# Fitting a helical minibinder to desulfoferrodoxin

This site on desulfoferrodoxin from Nitrospinota poses a problem of mixed chemistry. Oily side chains lie among charged ones, beside loops with exposed backbone groups. A binder must cover the nonpolar surface while finding partners for any polar groups it buries. Nothing here rests on a binding measurement: all structures and outcomes are computed predictions.

Target sequence: MARGLLATAGLLVLNPLKNAFAENYAASKAEPDLLARINRAKDPGTLRGLEVGHAPQIKSPDAVKAGEPFEVEVAVGQKLHEMIPTHYIDWIDLYAGEIFLTKMVLTPNLTQPVFKTMLVLRESAALRAVEHCNIHGLWEGTKRIEVV

Starting minibinder, 79 residues: MSEKLRYLLKRLAAALQGIAYNIDREKRHLMRIAEEVEEESDSEEAKEIVKLIKEVIEAMEKILKVLWSKYDKTKEMLK

Each round makes one or more swaps in the reference, the best design so far, and compares the variant with it.

## Helix 1 and the target's strands

Q: In round 1, do the binder swaps A14->N, Q17->W, Y21->F and R25->L weaken or strengthen the grip on the target?

A: They are predicted to weaken it greatly. The variant cannot be placed reliably, so its contacts are unknown. In the reference, binder A14 sits against target N134 and I135, and binder Q17 hydrogen-bonds to the backbone of target R37 and L138. Binder Y21 hydrogen-bonds to target D93 and Y95, while binder R25 forms a salt bridge with that same aspartate. The swaps add bulk at 14 and 17 and remove polar groups at 21 and 25, but none can be blamed individually.

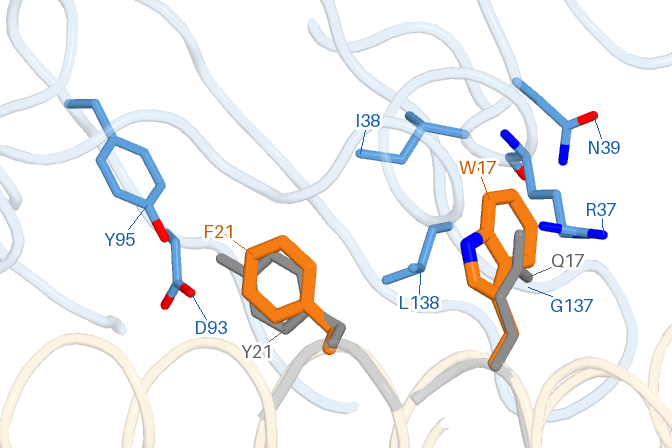
Y21->F and Q17->W laid onto the earlier pose near target R37, D93, Y95 and L138, with old side chains gray, new ones orange and target residues blue. Each close-up shows one of several predicted models, with close polar atoms joined by dashes; the text follows the consensus of the predictions, so the two can differ.

Q: How does round 2's Y21->T look for binding?

A: Very poor; predicted binding deteriorates sharply. Binder Y21 lies against target L34, W91, V130 and L138 and hydrogen-bonds to target D93 and Y95. The variant has no dependable placement, but threonine is probably too short to cover that nonpolar surface or reach the polar partners. The starting design remains the reference.

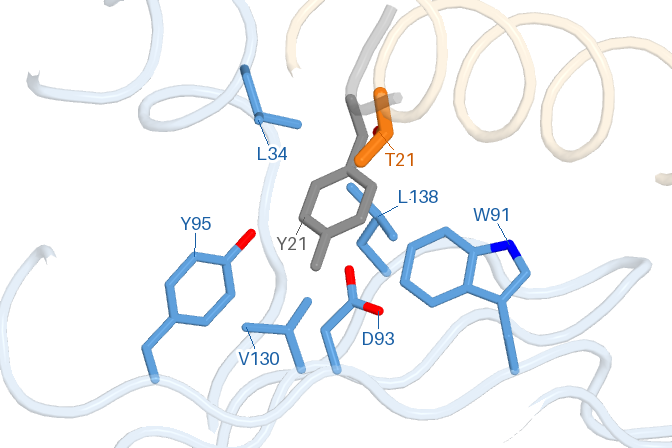
Y21->T with target L34, W91, D93, Y95, V130 and L138.

## Along helix 1

Q: Is there any binding benefit from D24->Y in round 3?

A: Yes, a predicted benefit. Binder D24 hydrogen-bonds to the backbone of target E31, but also holds a negative charge near that glutamate. Tyrosine still rests against target E31 and L34, probably gaining by replacing the repulsion with a broad, neutral ring. The pose shifts and binder R25 loses its hydrogen bond to target Y95. This variant becomes the reference.

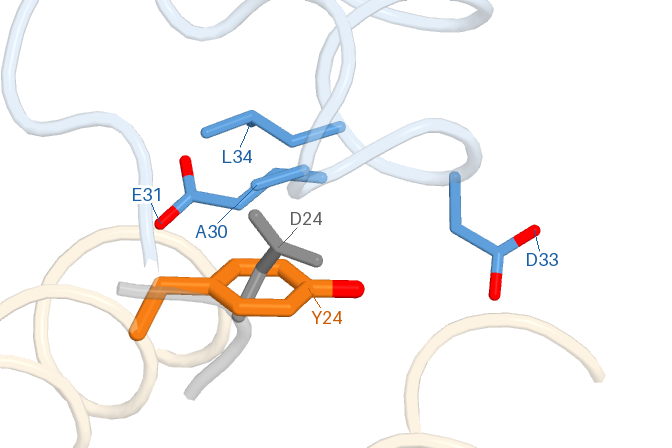
D24->Y with target A30, E31, D33 and L34.

Q: In round 4, what is the net effect on binding when the reference receives R32->Q?

A: Essentially no net effect is predicted. Binder R32, in helix 1, lies near the like-charged target K18, whereas glutamine makes no lasting contact. That repulsion seems to cost little, perhaps because water screens it. The swap is not kept.

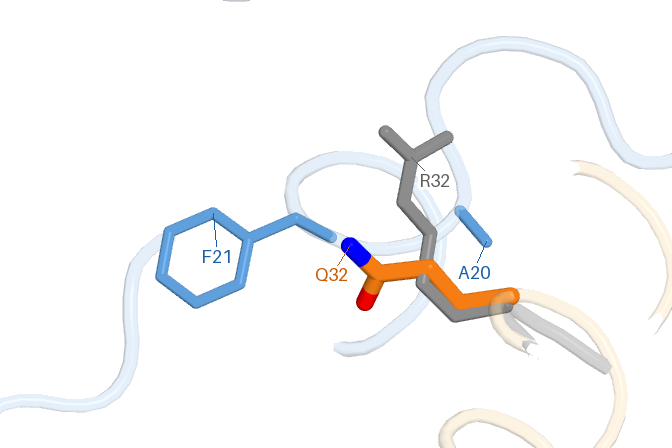
R32->Q near target A20 and F21, with the old binder laid onto the new pose.

Q: Is round 5's combination of K10->E, A14->N, R28->L and E35->D an upgrade?

A: No, a large predicted downgrade. Binder position 10 still touches target I135, and binder N14 adds hydrogen bonds to the backbone of target N134 and I135. Binder L28, however, loses the arginine's salt bridge to target E31, while binder D35 only grazes target N19. The pose also shifts. The lost bridge or crowding at 14 could be responsible, but this round cannot separate them. The reference stands.

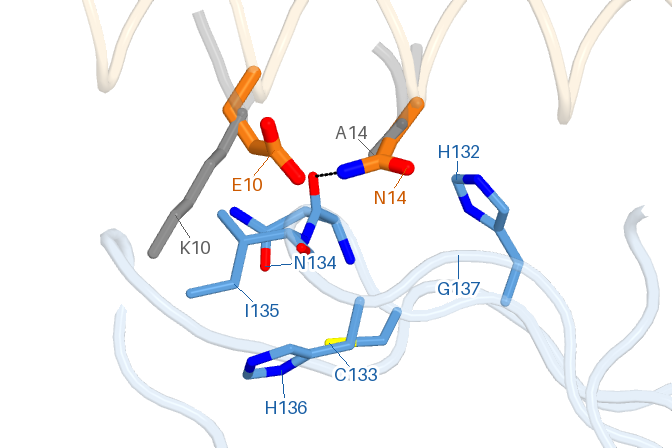
A14->N and K10->E beside the target segment from H132 to G137.

## Charged partners on both helices

Q: Determine whether round 6's Y71->E variant retains, exceeds or falls short of the reference's binding.

A: It exceeds it, by prediction. Binder Y71, on helix 2, leans on target R37. Glutamate keeps that contact and adds a salt bridge, the likely source of the gain. As the pose shifts, binder Y24 reaches target A30, binder Q17 loses its hydrogen bonds to the target backbone, and binder K75 approaches the like-charged target R37. The new reference carries Y24 and E71.

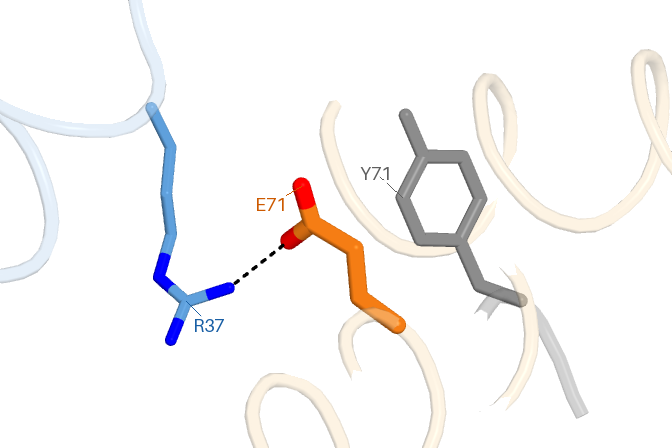
Y71->E with target R37.

Q: Do round 7's swaps, R25->L, R28->H, E35->V and D72->T, weaken or strengthen the grip?

A: They weaken the modelled grip greatly. Binder R25 pairs with target D93 and lies against target F100, whereas leucine merely brushes target D93 and Y95. Binder T72 offers target R37 a hydrogen bond in place of a salt bridge. Binder positions 28 and 35 make little or no contact before or after. Losing charge pairing on both helices is a plausible cause, though no swap is isolated. None is kept.

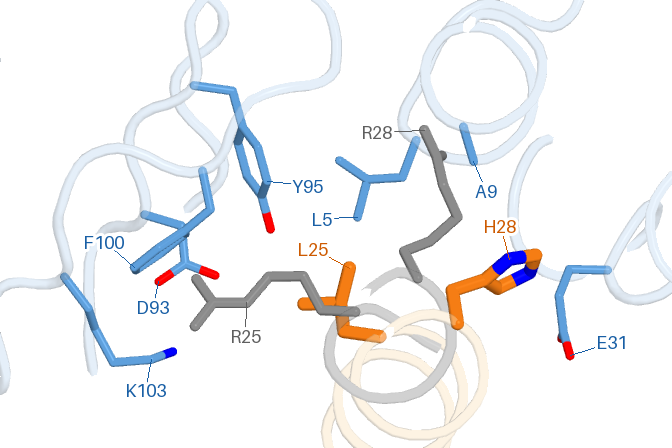
R25->L and R28->H with target E31, D93, Y95, F100 and K103.

## Beside target H132 and L138

Q: How does A14->P look for binding in round 8?

A: Poor; predicted binding deteriorates. Like alanine, binder P14 touches target N134 and I135 and hydrogen-bonds through its backbone to target H132. But the pose shifts, and binder Y7 no longer rests against target T86. Proline lacks the amide hydrogen a helix uses, so it may distort helix 1. Alanine stays.

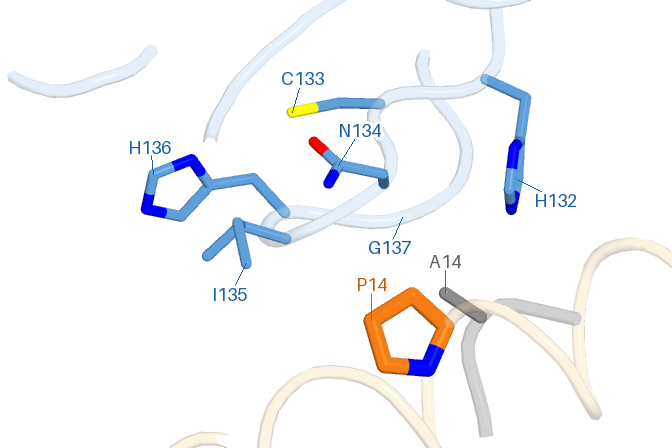
A14->P with target H132, N134 and I135.

Q: Does round 9's A14->S bring any binding benefit?

A: No benefit and no harm are predicted. Binder S14 keeps alanine's contacts and adds hydrogen bonds to target H132 and the backbone of target C133 and G137. These may only repay the cost of taking the hydroxyl out of water. The reference is unchanged.

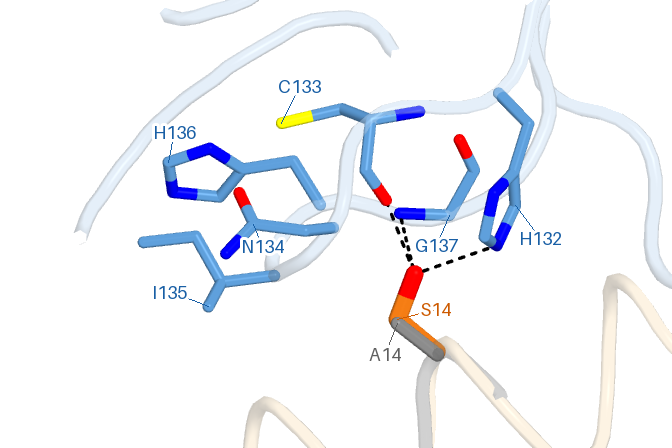
A14->S with target H132, C133, N134, I135 and G137.

Q: What is the net effect on binding of Q17->I in round 10?

A: The prediction is no appreciable net effect. Binder Q17 touches target L138, and isoleucine touches target R37 as well, while binder Y24 slips away from target A30. Glutamine has already lost its hydrogen bonds in this reference, which may explain why a nonpolar replacement costs little. It is not adopted.

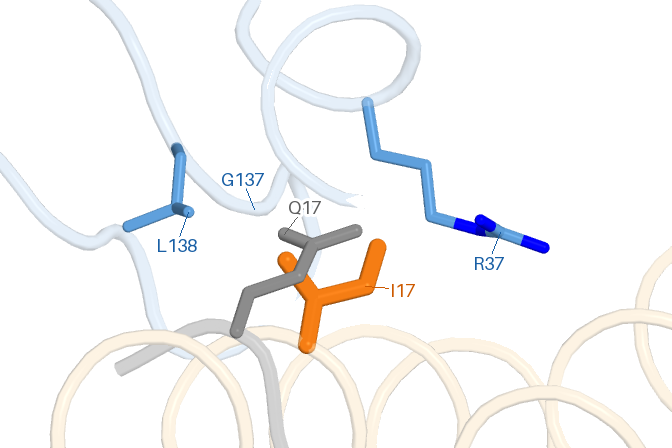
Q17->I with target R37, G137 and L138.

## The edges of the site and the aromatic residues of helix 1

Q: Is round 11's E38->M an upgrade?

A: No, more of a sidegrade in the prediction. Binder E38, on helix 1, has no lasting partner. Methionine lies against target K18 and F21 and makes a backbone hydrogen bond to target N15. Binder A34 also meets target F21, while binder Y24 leaves target A30. The added contacts bring no evident gain, and the reference stays.

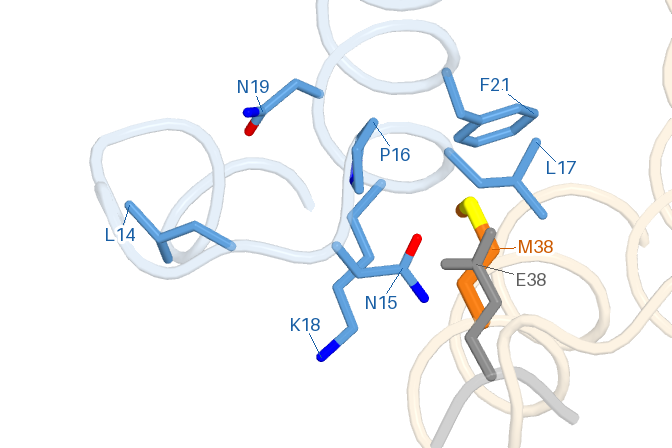
E38->M with target N15, L17, K18 and F21.

Q: Determine whether round 12's E71->W variant retains, exceeds or falls short of the reference's binding.

A: It is predicted to fall short. Binder W71 touches target R37 but cannot form the salt bridge. Binder Q17 regains its hydrogen bonds to the target backbone, apparently without making up the difference. Both tyrosine and tryptophan trail glutamate here, suggesting that charge matters more than aromatic surface. E71 stays.

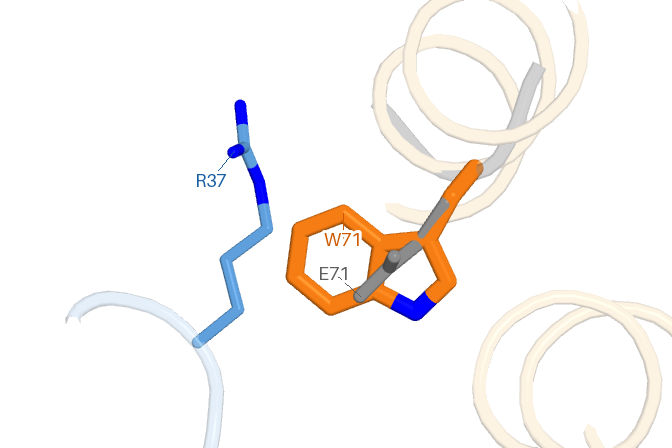
E71->W beside target R37, with the old binder laid onto the new pose.

Q: In round 13, do A14->Q, Y21->R, Y24->E and E38->Y weaken or strengthen the grip?

A: They are expected to weaken it greatly, and no trustworthy placement emerges. In the reference, binder A14 adjoins target I135, binder Y21 meets target W91 and V130, binder Y24 covers target A30, E31 and L34, and binder E38 has no stable partner. The swaps could crowd the loop, bury a positive charge and restore repulsion with target E31. Their shares are unknown, and none is kept.

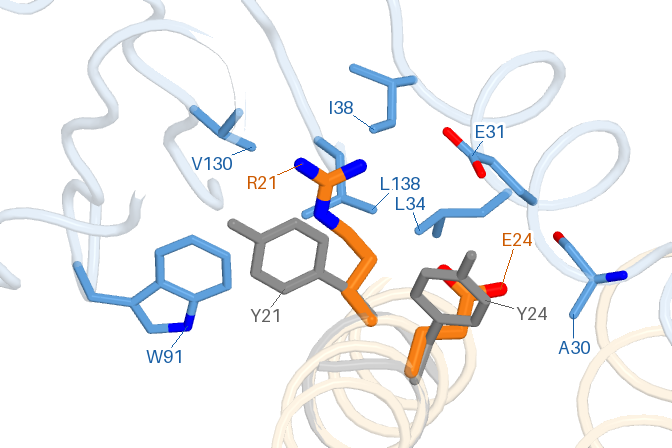
Y21->R and Y24->E laid onto the earlier pose near target E31, L34, W91, V130 and L138.

Q: How does round 14's E38->K look for binding?

A: Unremarkable, with predicted binding about unchanged. Neither glutamate nor lysine at binder position 38 holds a contact with the target, so reversing the charge probably has little to act on. The reference remains.

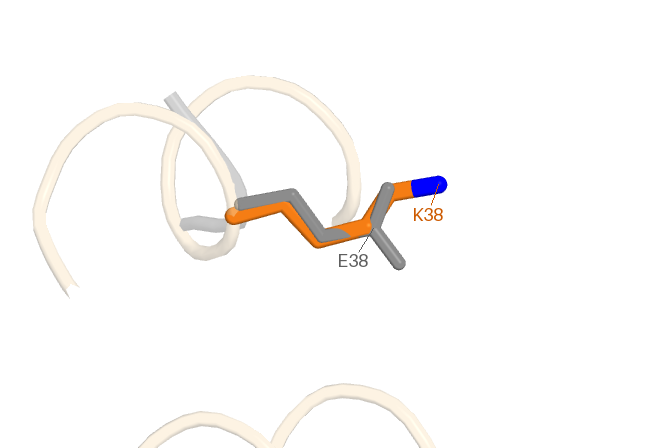
E38->K with the old binder laid onto the new pose and no target residue close enough to draw.

## The target's loop and the helix bearing R37

Q: Is there any binding benefit from A14->S, Q17->L, E39->M and W68->L in round 15?

A: Yes, a predicted benefit. Binder S14 forms the hydrogen bonds seen in round 9, and binder L17 touches target R37 as well as L138. Binder M39 only skims target K18. Binder L68 keeps tryptophan's contacts with target A30, D33, L34 and R37, adding a backbone hydrogen bond to the arginine.

In the shifted pose, binder A20, Y24 and L64 gain contacts with target L34, L35 and A30 respectively, while binder Y21 lets go of target L34 and D93. A smaller residue at 68 may let the helices settle closer, but that is untested. Serine alone is neutral, and the gain belongs to the combination. All four swaps enter the reference.

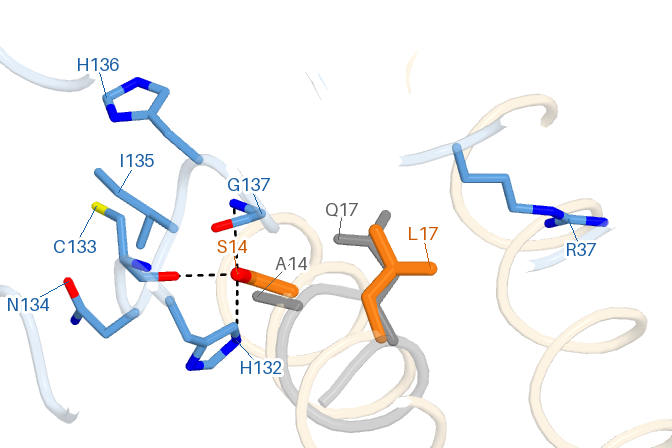
A14->S and Q17->L with target R37, H132, C133, I135 and G137.

Q: In round 16, what is the net effect on binding of K10->H, S14->P, E35->I and E71->L?

A: A large predicted net loss. Binder P14 gives up serine's side-chain hydrogen bonds, and binder L71 touches target R37 without a salt bridge. Binder positions 10 and 35 make little contact either way. Binder Y7 loses its hold on target T86 and I135, although binder E38 gains target F21. The changes at 14 and 71 echo rounds 8 and 12, but their separate costs here are unknown. The reference stands.

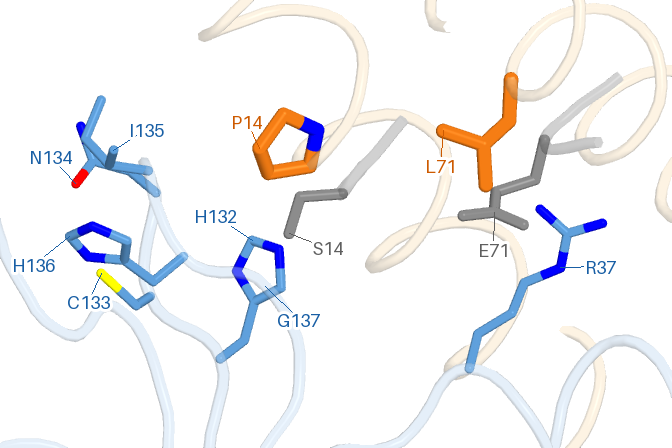
S14->P and E71->L with target R37, H132, C133, N134 and I135.

## What this target wants

The best design is the round 15 variant, carrying A14->S, Q17->L, D24->Y, E39->M, W68->L and Y71->E. It is predicted to bind far better than the start, with a confidently modelled interface.

Final sequence: MSEKLRYLLKRLASALLGIAYNIYREKRHLMRIAEEVEMESDSEEAKEIVKLIKEVIEAMEKILKVLLSKEDKTKEMLK

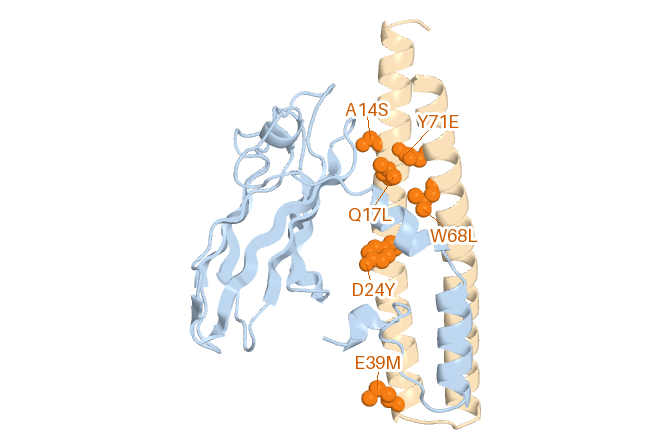
The final complex, with the target pale blue, the binder pale orange and side chains that differ from the start as orange spheres.

The predictions favor tyrosine at binder position 21, against target W91, Y95, V130 and L138, and a neutral ring at binder 24, beside target E31 and L34. They favor glutamate at binder 71 to pair with target R37. The bridges from binder D72 to target R37, binder R25 to target D93 and binder R28 to target E31 and E98 also look worth keeping, although these residues are only changed in groups.

Binder 14 suits a small residue, alanine or serine, next to target H132 and I135, with binder Y7 holding the neighbouring loop at target T86. Leucines at binder 17 and 68 fit around target R37 as part of a favorable combination. Binder 32 and 38 seem tolerant of the changes tried.

The predictions disfavor shrinking binder Y21, placing proline at binder 14, putting an acid at binder 24 and giving up the negative charge at binder 71.